User: The target is a HicA family addiction module toxin from the Parcubacteria group.

Target sequence: MSRSARITIADCSYQILIRIAKQCGFTLFEGRKHCKVKTRDGRFVTTIPRHNRVKRETARSIIDAMNASGASIRYS

Starting minibinder: MNQQNEAEDDFLDFVLRQIQQARSRSGGRAARRFSRRQLAAIRSRMRGMSQEDREDVRDIIYDIQNQED

Predicted complex (target, then binder):
Amino acid sequence: MSRSARITIADCSYQILIRIAKQCGFTLFEGRKHCKVKTRDGRFVTTIPRHNRVKRETARSIIDAMNASGASIRYS
Amino acid sequence: MNQQNEAEDDFLDFVLRQIQQARSRSGGRAARRFSRRQLAAIRSRMRGMSQEDREDVRDIIYDIQNQED
């Protein structure tokens, strides 16, 4: 049931967060400036900004939202 | 070059904090609807954004407020 992934907070980028969201089985809806992340049954999880660098606090909030929605993402 | 992106990151961080606060009320399971106070705070910050960015935020709010149980 848990969808596991690992991430290094210092290296968070849009591409890394998108890859992790896909690994965890979430559905993604890419927009112009953000990607929406939803569960398979359509519940909103979070957004991911289209930035090469995502601030640590923002990346942590995104990961926490995914974990609250059924993922098991570990920080290093 | 990075001005607009940094302002958008700060706003997204604010929205994500509101989602986490709503999640705490529901025991950590899933995002729940924003309270009226949270909606007011989000809308107040939207006033400084472009029309395109406001439309994106309205879509996020709509998705959260109209989630099925």
């Amino acid at each position: 049931m848990s969808r596991s992934a690992r991430i290094t907070i210092a290296d968070c980028s849009y591409q890394i967060l998108i890859r992790i969201a896909k690994q965890c089985g979430f559905t993604l809806f890419e927009g112009r400036k953000h990607c929406k992340v939803k569960t398979r049954d359509g519940r909103f999880v979070t957004t991911i900004p289209r930035h090469n660098r995502v601030k640590r606090e923002t990346a942590r909030s995104i990961i926490d939202a995914m974990n609250a929605s059924g993922a098991s993402i570990r920080y290093s | 070059m990075n001005q607009q992106n940094e302002a958008e990151d700060d706003f997204l961080d604010f929205v994500l904090r509101q989602i986490q606060q709503a999640r705490s009320r529901s025991g950590g399971r899933a995002a729940r609807r924003f309270s009226r106070r949270q909606l007011a705070a989000i809308r107040s910050r939207m006033r400084g954004m472009s029309q395109e960015d406001r439309e994106d935020v309205r879509d996020i709010i709509y998705d959260i407020q109209n989630q099925e149980d």

All structures and effects here are computed predictions, not measurements.

What do the binder mutations L12K, D56S and E68F do?

Advisor: Predicted affinity falls, so the starting design remains the template. Its Leu12 rests against target Pro49, while its Asp56 and Glu68 only graze the surface. The mutant cannot be placed reliably. A lysine near target Lys33 may be repelled, but no single mutation can be blamed.

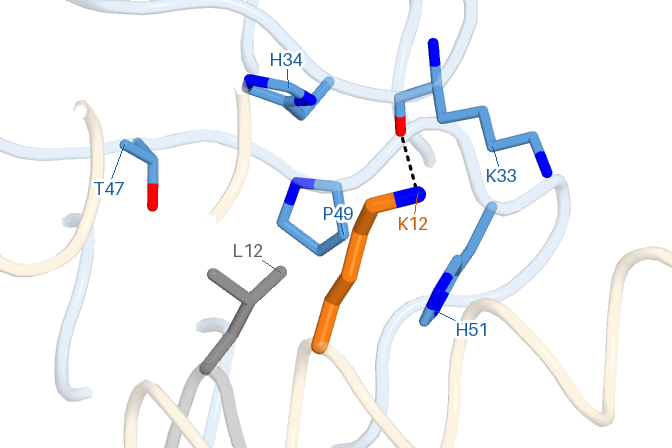
L12K near target Lys33, Pro49 and His51, with the old side chain gray, the new one orange and target residues blue. Each close-up shows one of several predicted models, with close polar atoms joined by dashes; some don't hold up in repeat predictions, and the text doesn't count them.

User: What about N5K, R23K, D59E and I60F?

Advisor: These are expected to reduce affinity. In the template, Asn5 meets target His51, Arg23 meets target Ala68, and Ile60 sits against target Phe44 and Thr47. Phenylalanine might crowd that last site, though the mutant's binding position is too uncertain to tell.

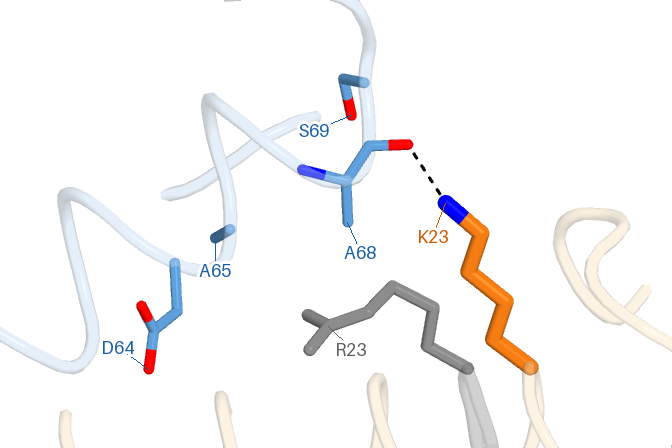
R23K beside target Asp64, Ala65 and Ala68.

User: And I19V alone?

Advisor: It is predicted to be tolerated, without benefit, and is not kept. The shorter valine almost loses touch with target Phe44. Meanwhile, binder Arg23 leaves target Ala68 to hydrogen-bond with the target backbone at Phe44 and Val45, perhaps compensating.

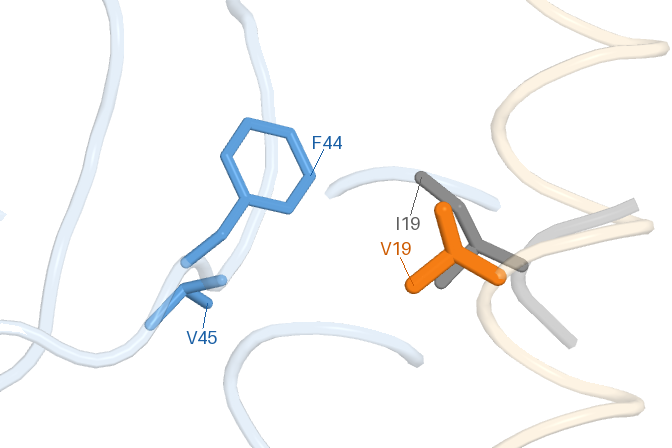
I19V next to target Phe44 and Val45.

User: What happens with L16I?

Advisor: Predicted affinity rises sharply, and this mutant becomes the template. In the binder's first helix, Leu16 contacts target Thr46, Ser61 and Ile62. Isoleucine keeps the latter two and trades Thr46 for Thr47 and Pro49. Both side chains are equally large and nonpolar, so branching closer to the backbone probably fits this surface better.

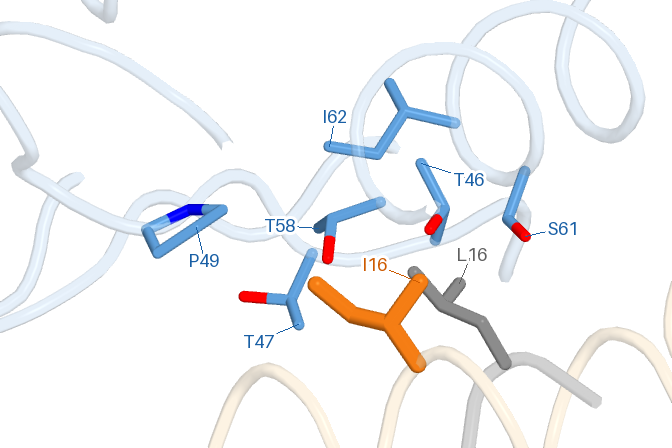
L16I among target Thr46, Thr47, Pro49, Ser61 and Ile62.

User: How do D10E, D13K, D59G and I64R fare?

Advisor: They are predicted to be very damaging, and no dependable complex emerges. The template's Asp13 hydrogen-bonds to target Thr58, its Asp59 pairs with target Lys36, and its Ile64 lies against target Phe44. Removing acids and adding positive charges plausibly suits this lysine-rich face poorly.

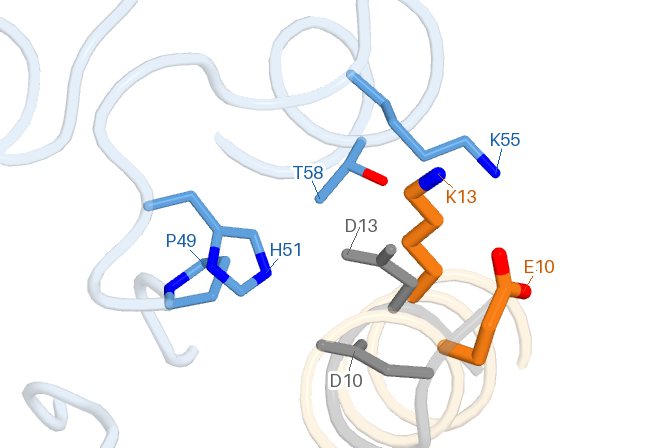
D13K and D10E, overlaid on the template's pose, near target His51, Lys55 and Thr58.

User: What does D10N do by itself?

Advisor: It is expected to reduce affinity. Neither aspartate nor asparagine holds a consistent target contact at this first-helix position, so contacts do not explain the result. Losing longer-range attraction to the basic surface is one possibility.

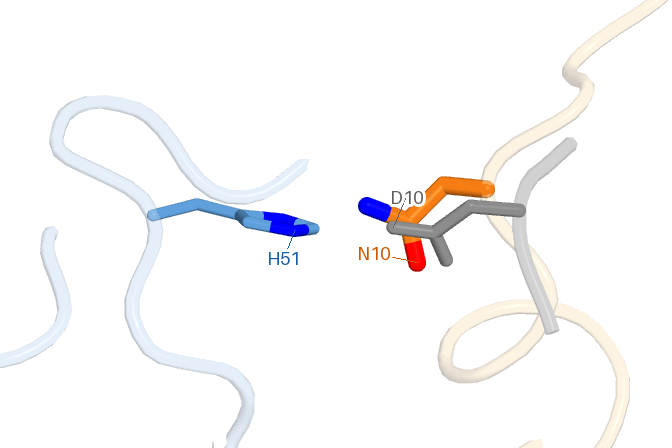
D10N with target His51.

User: And L12D, E52A and I64V?

Advisor: Predicted affinity is essentially unchanged, so the template stays. Binder Asp12 keeps leucine's contact with target Pro49, loses target His34 and adds a hydrogen bond to target His51. In the third helix, Ala52 gives up a salt bridge to target Arg32, while Val64 still reaches target Phe44. Gains and losses may cancel.

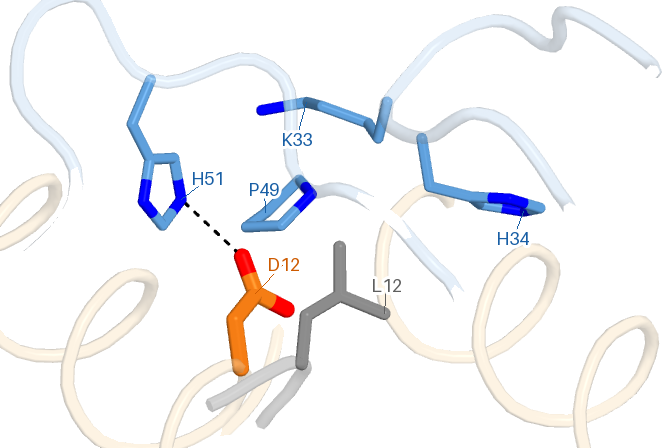
L12D near target His34, Pro49 and His51.

User: What about G28P, in a binder loop?

Advisor: Predicted affinity falls. Glycine brushes target Ala68, whereas proline makes no lasting contact. Binder Arg23 also leaves target Ala65 and Ala68 and bonds to the backbone of target Val45. The rigid proline may reshape the loop and disturb the preceding helix.

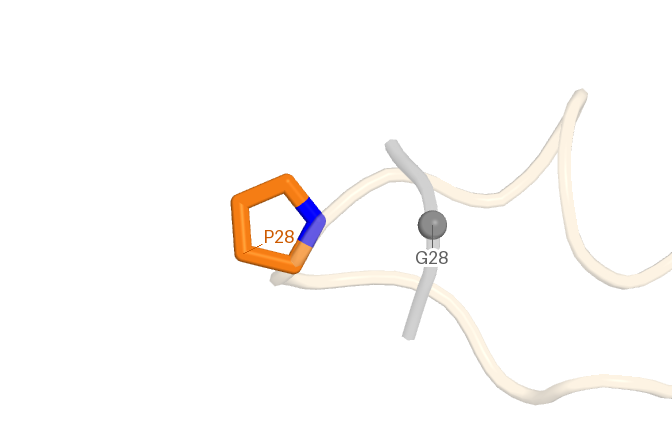
G28P, with the template overlaid on the mutant's pose and no target residue near enough to draw.

User: How about Q3P, N5E, D13A and R23A?

Advisor: The set is expected to enhance affinity and is carried forward. Binder Glu5 gains contact with target His51, and Ala13 rests on target Thr58 in place of aspartate's hydrogen bond. Binder Ala23 loses arginine's contacts, and position 3 stays unengaged. Target Lys55 now meets the binder's Met1, Glu6 and Asp9, suggesting that the start of the helix sits better, though the credit cannot be divided.

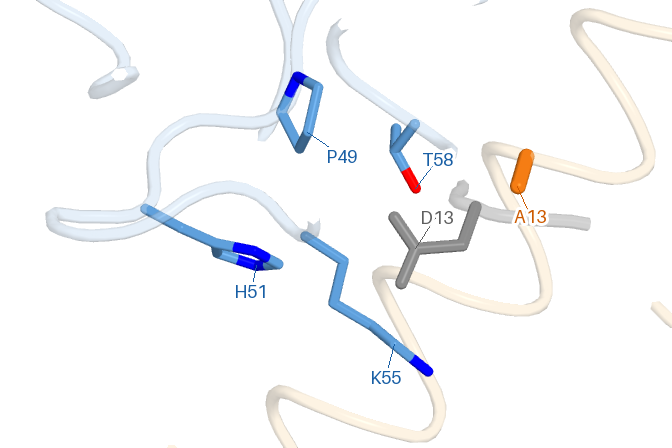
D13A near target Pro49, Lys55 and Thr58.

User: What follows from Q20A and A30R?

Advisor: They are predicted to be advantageous and join the template. Binder Ala20 loses glutamine's hydrogen bond to the backbone of target Ser61, and loop position 30 has no persistent contact before or after. The contacts leave the gain unexplained, although alanine's preference for helices could contribute.

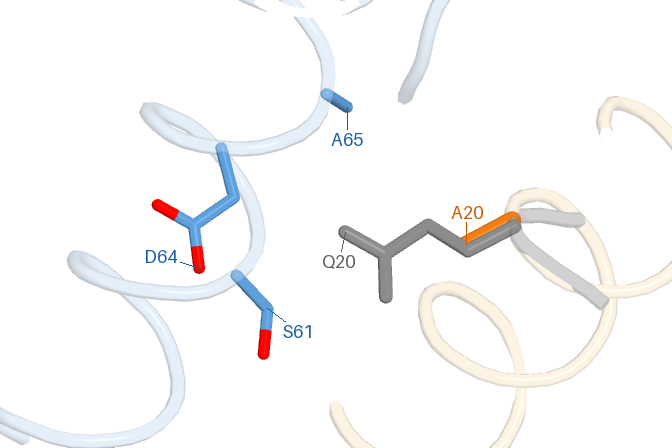
Q20A beside target Ser61, Asp64 and Ala65.

User: And L12K, I60T and Q67Y?

Advisor: Predicted affinity falls steeply, with no trustworthy placement for the mutant. The template's Leu12 contacts target His34 and Pro49, its Ile60 contacts target Lys36, Phe44 and Thr47, and its Gln67 bonds to the backbone of that Phe44. Making two nonpolar contacts more polar may be costly, but the tyrosine could matter too.

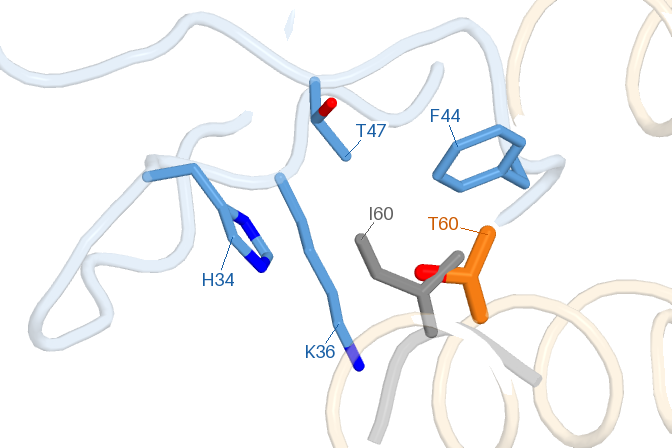
I60T among target His34, Lys36, Phe44 and Thr47.

User: What do E6K, D9Y, I16Y and D53E do?

Advisor: They are expected to reduce affinity greatly. The binder shifts, and its positions 6 and 53 lose salt bridges to target Lys55 and Lys33, respectively. Its Tyr9 lacks aspartate's hydrogen bonds to target Lys55 and Thr58. Binder Tyr16 bonds to target Thr47, but its ring may be too bulky for the space isoleucine fills.

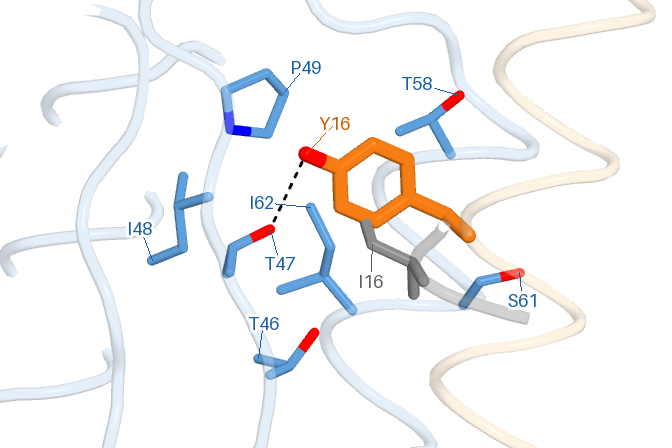
I16Y among target Thr47, Pro49, Thr58 and Ile62.

User: How do D9Q, S24R and S35T turn out?

Advisor: Predicted affinity rises, making this the template. Binder Gln9 reaches beyond aspartate's partners to target His51 and Val54, and hydrogen-bonds to the target backbone at both Arg53 and Lys55. A longer, neutral amide that donates and accepts hydrogen bonds seems suited to this loop. Binder Arg24 adds contact with target Ala68 and may share the credit, while position 35 remains away from the interface.

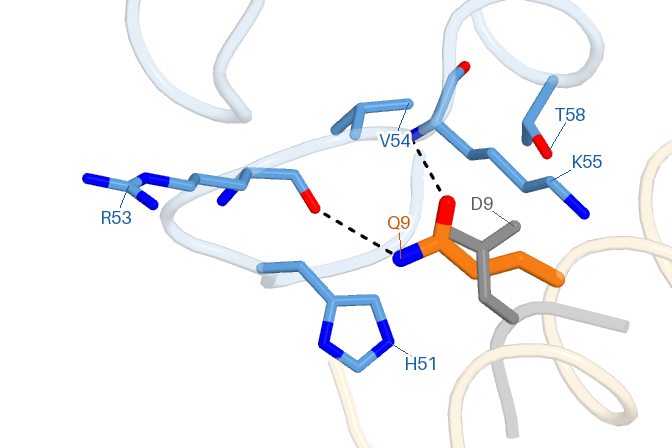
D9Q alongside target His51, Arg53, Val54 and Lys55.

User: What about I19V with D56L?

Advisor: The pair is predicted to be highly damaging. Binder Val19 still contacts target Phe44, and Leu56 still contacts target His34, but the binder's Glu8 and Asp53 lose their salt bridges to target Lys33. Since I19V is tolerated in an earlier template, suspicion falls on D56L, which thins this acidic patch, though it is not tested alone.

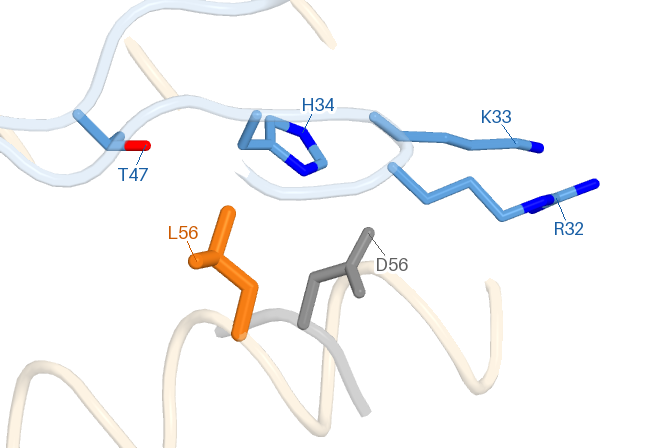
D56L near target Arg32, Lys33 and His34.

User: And E8Y with D63Y?

Advisor: Predicted affinity falls a long way. The template's Glu8 and Asp63 form salt bridges with target Lys33 and Lys36. In their place, Tyr8 leans on target Pro49 and Tyr63 hardly reaches target Lys38. Binder Asp59 also loses its bridge to target Lys36. Aromatic contact apparently cannot replace this charge pairing.

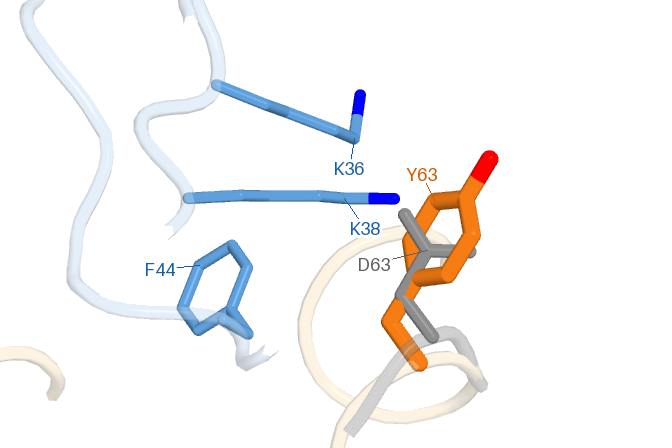
D63Y near target Lys36, Lys38 and Phe44.

User: What happens with E8Y, Q9D and I60L?

Advisor: This mutant is expected to reduce affinity substantially. Binder Tyr8 touches target Lys33 without a salt bridge, and Asp9 bonds to target His51 but drops glutamine's backbone bonds. Binder Leu60 retains target Phe44 and Thr47, exchanging His34 for Lys36. The lost polar interactions are a likely cause, but their effects are not separated.

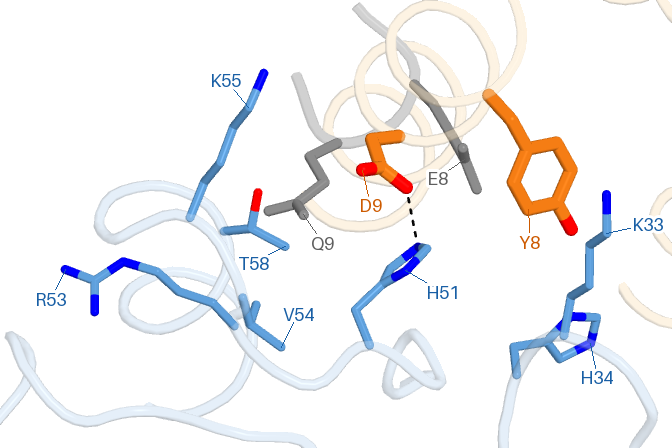
Q9D and E8Y near target Lys33, His51, Arg53 and Lys55.

User: Which design is best overall, and what does this target want?

Advisor: The best carries Q3P, N5E, D9Q, D13A, L16I, Q20A, R23A, S24R, A30R and S35T, with predicted affinity far above the starting design's.

Its sequence: MNPQEEAEQDFLAFVIRQIAQAARRSGGRRARRFTRRQLAAIRSRMRGMSQEDREDVRDIIYDIQNQED

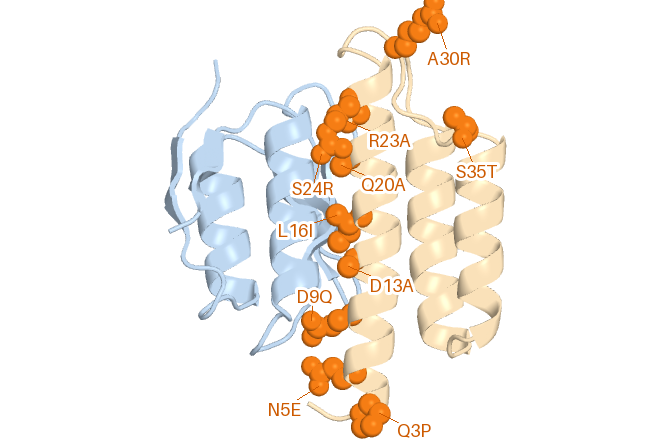
The final complex, with the target pale blue, the binder pale orange and the mutated side chains as orange spheres.

The predictions favor a compact nonpolar center. Binder Ile16, against target Thr47, Ser61 and Ile62, gives the clearest single gain. The binder's Ile19, Ile60 and Ile64 surround target Phe44, with valine tolerated at 19 or 64 in some backgrounds.

Around that center, they favor acids facing basic residues: binder Glu6 and Asp10 at target Lys55, binder Glu8 and Asp53 at target Lys33, and binder Asp59 and Asp63 at target Lys36. They also favor keeping binder Asp56 by target His34, with Gln9 bonding to the target's loop backbone and a small Ala13 against target Thr58.

They argue against lysine at binder positions 12 and 13, tyrosine at 8, 9, 16 and 63, threonine at 60 and proline at 28. Most of these preferences come from combined mutations, so they remain tentative for any one position.